# Nanobody variants against a Bacteroidales Se/S carrier-like protein

The target is the putative Se/S carrier protein-like domain-containing protein from Bacteroidales.

Target sequence: MSQPTKTAVFKTARMVIKADNACRQSGLAVKVIPVPPSVSSDCGMCLEIAAAEVEPFKALMASLNIEMKIYDNNLI

Starting nanobody, with both chains numbered sequentially rather than by an antibody scheme: QLQLVESGGGLVQAGGSMRLSCAASGSISGGIMGWHRQAPGKQRELVAAILDDGTSYDDSVKGRFTISRDNTKNTVYLQMNSLKVEDTAVYYCARLAFSRGREDYWGQGTQVTVSS

Folding the sequences together gives this model.
Amino acid sequence: MSQPTKTAVFKTARMVIKADNACRQSGLAVKVIPVPPSVSSDCGMCLEIAAAEVEPFKALMASLNIEMKIYDNNLI
Amino acid sequence: QLQLVESGGGLVQAGGSMRLSCAASGSISGGIMGWHRQAPGKQRELVAAILDDGTSYDDSVKGRFTISRDNTKNTVYLQMNSLKVEDTAVYYCARLAFSRGREDYWGQGTQVTVSS
Repeated sequence: MSQPTKTAVFKTARMVIKADNACRQSGLAVKVIPVPPSVSSDCGMCLEIAAAEVEPFKALMASLNIEMKIYDNNLI
Repeated sequence: QLQLVESGGGLVQAGGSMRLSCAASGSISGGIMGWHRQAPGKQRELVAAILDDGTSYDDSVKGRFTISRDNTKNTVYLQMNSLKVEDTAVYYCARLAFSRGREDYWGQGTQVTVSS
């Protein structure tokens, strides 16, 4: 069975790169993906995160003052 | 199965320039192509990405590196200017996958060594 995932959408692609590198350095498994067609975004890429890792992910983003919005991949 | 082959690496003096190429065995349009690098003892990091509607860079390389592509040749480039010793790494081209549980496609890497 597949694991549920979430999609984190950022204001800019620069913030996506910053977040991806920070997650990798902290041992959080994330994946850079194209923004799904169902999500409105000013940049064309975002992060996919396992649902189980969302809380440590949110904590890391807050510590870096990175704004993002999380969507349910199950509904996209 | 997409195959990616990097070329253009080597030894370069600090302050110098180098251009990396990534030849793909199939179409590279419609997705995210990225250049990553991994220095000894460090985690692999994404330094530049190119999509249909733009490019983006890690802060450490912005203003010095330029990613570009030629979809008719299925080739992605990384122009690296004002190189620094800390840019020394194995550079990998990648086609990033679209969902969890799918593999990214990675090249074998090309070594870039920047000497002082």

Every structure and outcome here comes from computational prediction, not from laboratory measurement.

## I32F

Binder I32, in CDR1, rests against target I33 and P34. What happens when it becomes phenylalanine?

The change is predicted to destabilize the complex, so the starting design remains the current lead. The candidate cannot be placed reliably on the target. A broad ring may fit poorly where branched isoleucine meets the target strand.

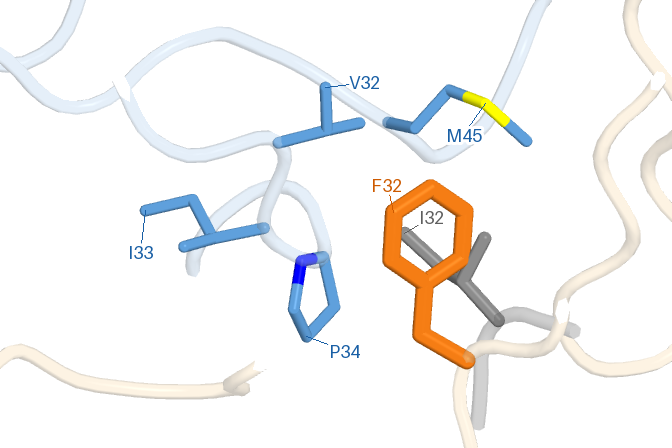
I32F beside target V32, I33, P34 and M45, with the old side chain gray, the new one orange and target residues blue. In every panel, a dashed line is a polar contact in that particular model; the description keeps to bonds found in a majority of the models.

## I32Y

How does tyrosine, a ring with a hydroxyl, fare in place of binder I32 against target I33 and P34?

A less stable complex is predicted than with the current lead. No dependable binding arrangement emerges, and the parallel with phenylalanine suggests that ring bulk is the difficulty.

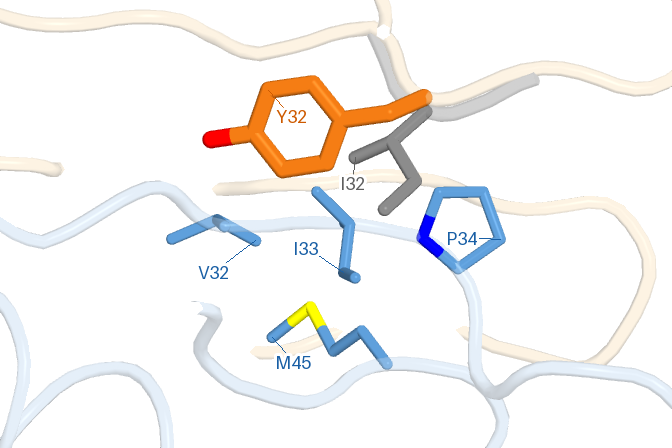
I32Y with target V32, I33, P34 and M45.

## S56T

In CDR2, binder S56 lies against target A13 and hydrogen-bonds to the backbone of target R14. What does the extra methyl group of threonine do?

It is predicted to destabilize the complex, and the binder's position becomes uncertain. Threonine keeps the hydroxyl, so crowding against the target helix is a likelier cause than missing polar chemistry.

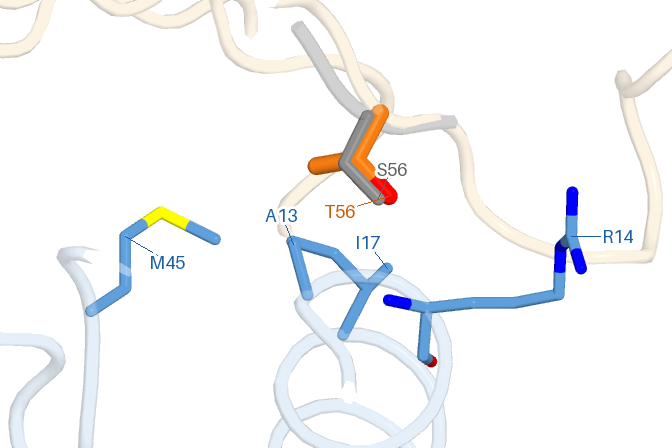
S56T with target A13, R14, I17 and M45.

## I32N

Asparagine is close to isoleucine in size, but polar. What follows when it replaces binder I32 next to target I33 and P34?

Destabilization is predicted, with no well-defined docking. An amide is probably a poor partner for these nonpolar side chains, which cannot replace the hydrogen bonds it makes with water.

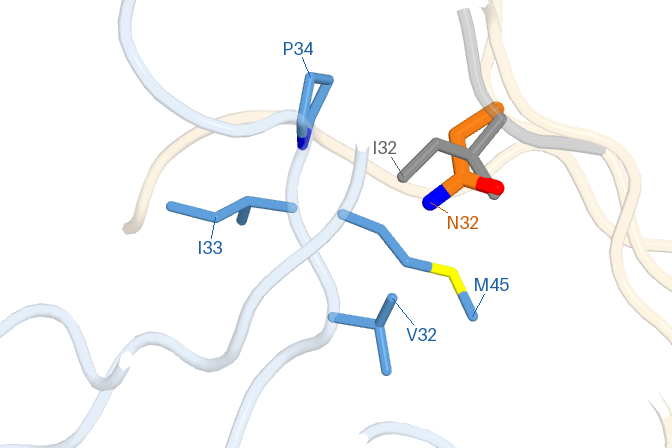
I32N with target V32, I33, P34 and M45.

## R102E

Binder R102, in CDR3, makes a backbone hydrogen bond to target K31. Does reversing its charge matter?

Predicted stability is about the same, and the change is not kept. E102 retains the bond, although binder S99 loses its own backbone bond to target K31. A contact made through the main chain plausibly depends little on side-chain charge.

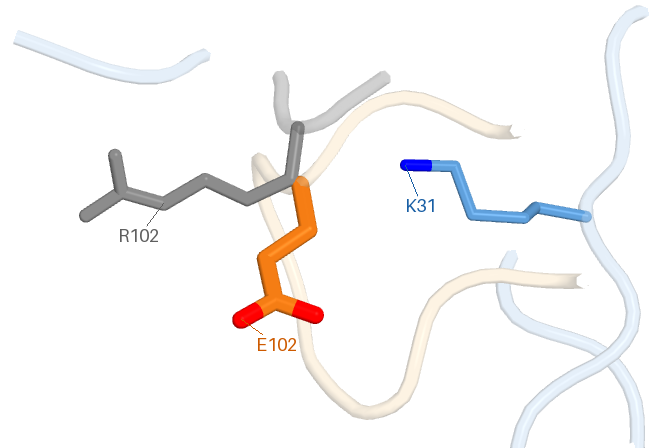
R102E with target K31.

## S56W

What if binder S56, which touches target A13 and bonds to the backbone of target R14, becomes tryptophan?

This candidate is predicted to destabilize the complex and has no settled placement. As with threonine, there may be too little room beside the helix for anything larger than serine.

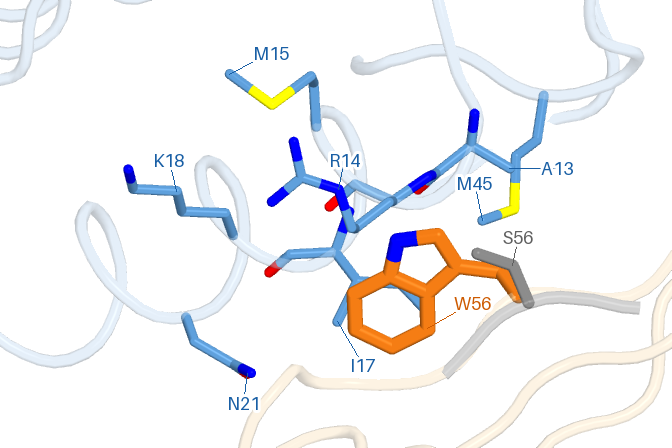
S56W with nearby target residues, including A13, R14, I17 and M45.

## I32V/D53G/S99L

Binder I32 contacts target I33 and P34, binder D53 in CDR2 has no consistent partner, and binder S99 in CDR3 makes a backbone bond to target K31. How do valine, glycine and leucine perform in their places?

Together they are predicted to destabilize the complex, leaving the start as the current lead. The new contacts cannot be read reliably. Valine may weaken the packing at position 32, but the three effects cannot be separated.

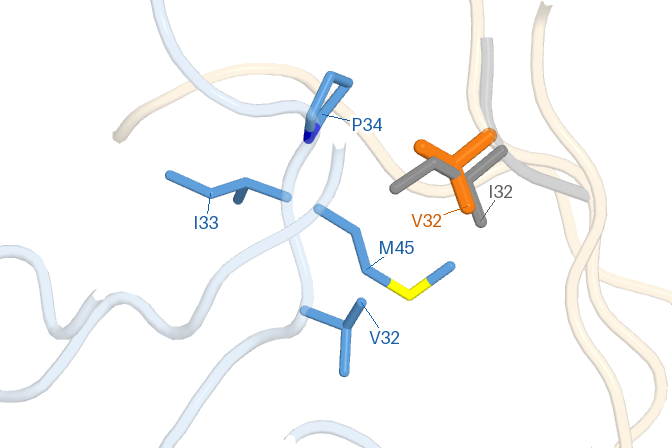
I32V with target V32, I33, P34 and M45.

## F98W/S99G/R102G

Within CDR3, binder F98 leans on target P34, while binder S99 and R102 form backbone bonds to target K31. What comes of a larger ring and two glycines?

The combination is predicted to stabilize the complex, and all three changes pass into the current lead. W98 only grazes target P34, G99 brushes target I33 and P34, and G102 keeps the bond to target K31. Elsewhere, binder Q43 gains contact with target R24, and binder R100 loses contact with target T5. The glycines may let the loop settle differently, though no single change can take the credit.

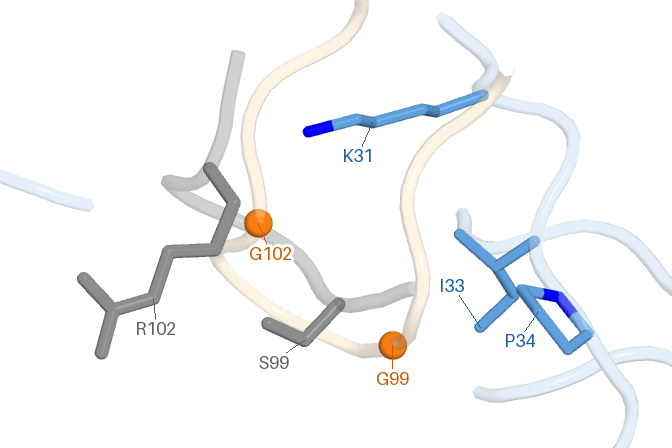
S99G and R102G with target K31, I33 and P34.

## A49I/S56T/Y57F

In the binder's CDR2, A49 meets target M45, S56 contacts target A13 and the R14 backbone, and Y57 lightly touches target R14 and I17. What results from enlarging the first two and removing the hydroxyl of the third?

The prediction is a large destabilization relative to the current lead, with no trustworthy arrangement of the chains. S56T is unfavorable alone and probably contributes. Isoleucine might also crowd target M45, but that change is not isolated.

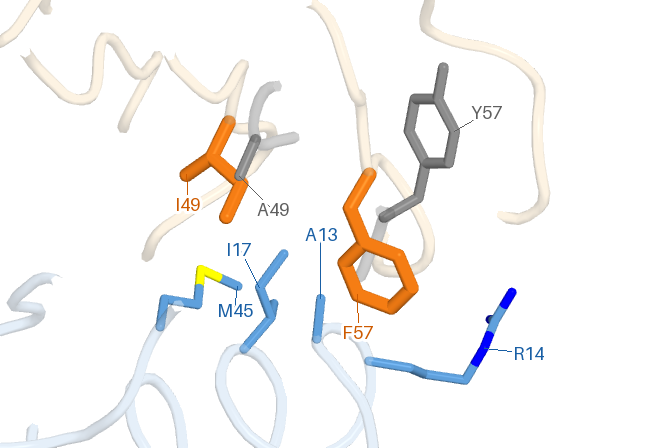
Y57F and A49I with target A13, R14, I17 and M45.

## A49S/L96V/G101T

Binder A49 sits against target M45. In CDR3, binder L96 contacts target V32, and binder G101 skims target K31 and E48. How does the complex respond to serine, valine and threonine at these positions?

These changes are predicted to destabilize it greatly, and the binding geometry is unresolved. Polarity beside methionine, a shorter reach toward target V32 or a stiffer loop could each be responsible.

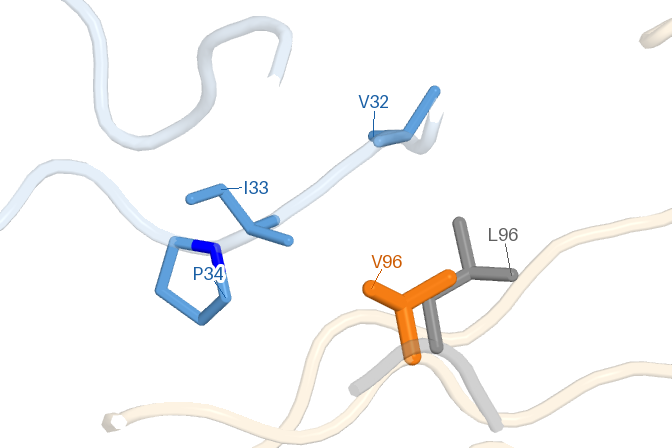
L96V with target V32, I33 and P34.

## W98L

Binder W98 makes only glancing contact with target P34. What is the effect of leucine at this CDR3 position?

Leucine is predicted to destabilize the complex sharply, leaving no reliable placement. The light contact of W98 does not explain so large an effect. An aromatic ring here may help support the loop's shape.

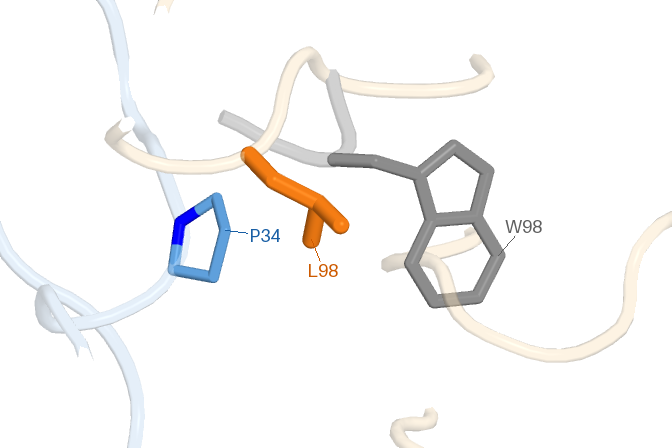
W98L with target P34.

## R100N

Binder R100, in CDR3, lies along target E48 and N73 and hydrogen-bonds to the latter. What happens with asparagine, which can also form hydrogen bonds?

Strong destabilization is predicted, and the current lead stands. The candidate's contacts are uncertain, but asparagine probably lacks the reach of arginine, and it offers no positive charge to acidic target E48.

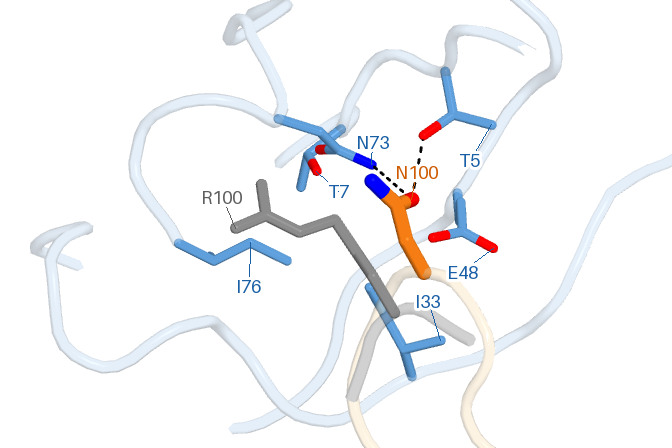
R100N with nearby target residues, including T5, T7, E48 and N73.

## S56G

Glycine removes the side chain of binder S56, which touches target A13 and bonds to the backbone of target R14. How does this candidate compare?

It is predicted to stabilize the complex greatly and becomes the current lead. G56 makes only faint contact with target A13 and I17, while binder framework residue R44 gains a backbone hydrogen bond to target R24. Given the threonine and tryptophan results, clearance at the helix seems to matter more than the serine's hydrogen bond.

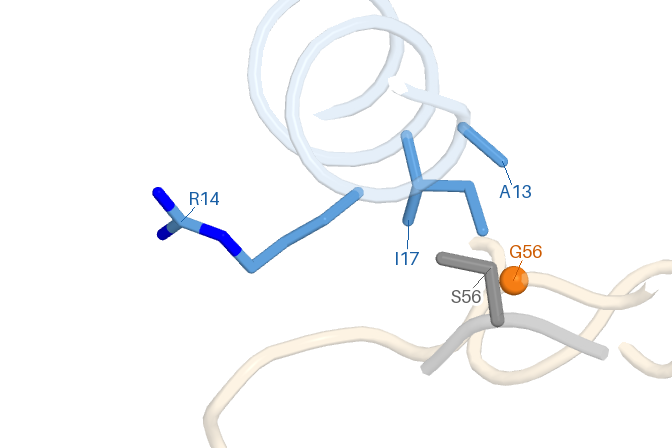
S56G with target A13, R14 and I17.

## I32F/D53Y/R100S

In the current lead, binder I32 contacts target I33, P34 and M45, binder D53 just reaches target G44, and binder R100 touches and hydrogen-bonds to target N73. What do two aromatic rings and a serine do here?

They are predicted to destabilize the complex severely, and no clear binding mode remains. This agrees with I32F alone and with the shortening in R100N, while the role of D53Y is unknown.

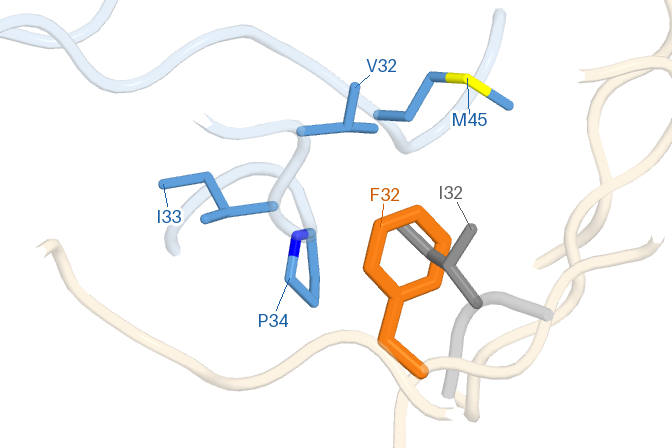
I32F with target V32, I33, P34 and M45.

## L51Y

Binder L51, in CDR2, rests on G44 and M45 in a target loop. What does tyrosine do in its place?

Tyrosine is predicted to stabilize the complex and is carried into the current lead. Y51 keeps both contacts and adds target A13 and C43. Its longer, flat side chain appears to bridge the target's loop and helix.

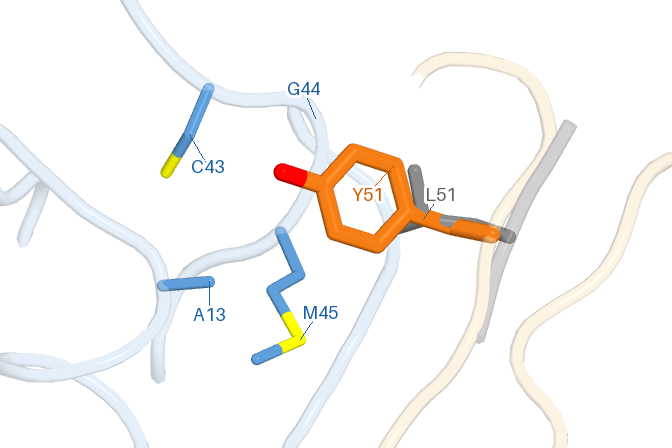
L51Y with target A13, C43, G44 and M45.

## G99L

Binder G99, in CDR3, has only marginal contact with target P34. Does a leucine side chain make a difference?

The predicted stability of the complex is essentially unchanged, so the current lead keeps glycine. L99 finds no consistent partner, which may explain the tolerance. Binder R100 gains a hydrogen bond to target T7 and a salt bridge with target E48, without a clear net benefit.

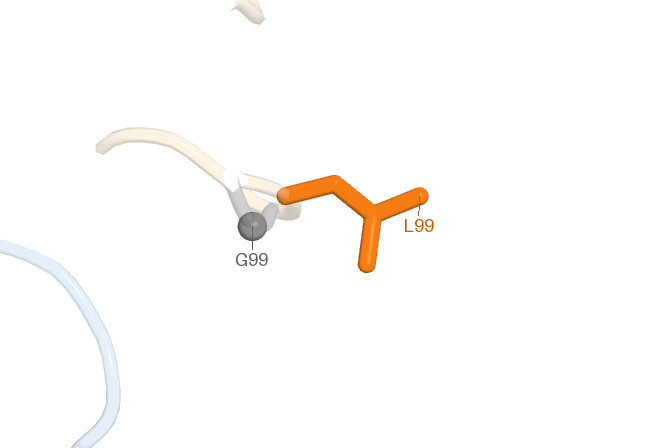
G99L, with no target residue close enough to be drawn.

## Y51W

Binder Y51 spans target A13, C43, G44 and M45. How does the larger ring system of tryptophan compare?

The change is predicted to destabilize the complex, so tyrosine stays. W51 touches the same target residues, and the contacts alone do not explain the difference. The wider indole may fit this surface less closely.

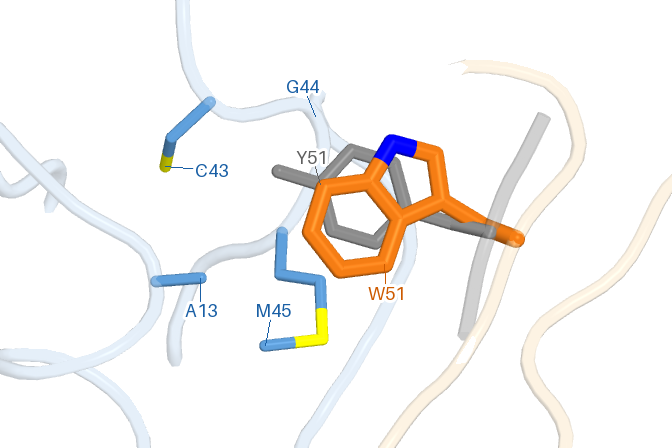
Y51W with target A13, C43, G44 and M45.

## What this target wants from a binder

The best design in the series carries L51Y/S56G/F98W/S99G/R102G. It is predicted to form a far more stable complex than the start, with a confidently modelled interface.

Final sequence: QLQLVESGGGLVQAGGSMRLSCAASGSISGGIMGWHRQAPGKQRELVAAIYDDGTGYDDSVKGRFTISRDNTKNTVYLQMNSLKVEDTAVYYCARLAWGRGGEDYWGQGTQVTVSS

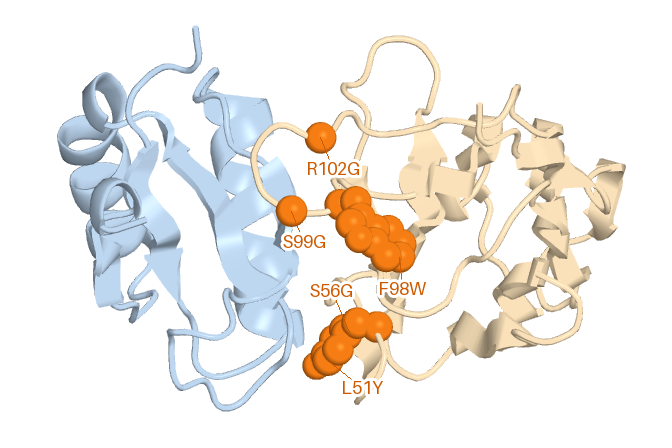
The whole final complex, with the target pale blue, the binder pale orange and side chains that differ from the start as orange spheres.

In CDR2, the predictions favor tyrosine over leucine or tryptophan at binder position 51, reaching target A13, C43, G44 and M45, and glycine at 56 beside the target helix. In CDR1 they favor aliphatic I32 against target I33, P34 and M45. Binder A49 and L96 add nonpolar contacts with target M45 and V32, respectively, though neither is varied alone.

In CDR3, they favor an aromatic residue at 98 and long, positive R100 near target E48 and N73. Positions 99 and 102 appear more tolerant, with 102 holding a backbone bond to target K31.

Unvaried binder residues complete the modelled interface. L46 contacts target I17, both L46 and D58 hydrogen-bond to target N21, D59 forms a salt bridge with target R14, and R44 makes a backbone bond to target R24.

The predictions argue against rings or a polar amide at binder position 32, added bulk at 56, leucine at 98 and a short, neutral side chain at 100.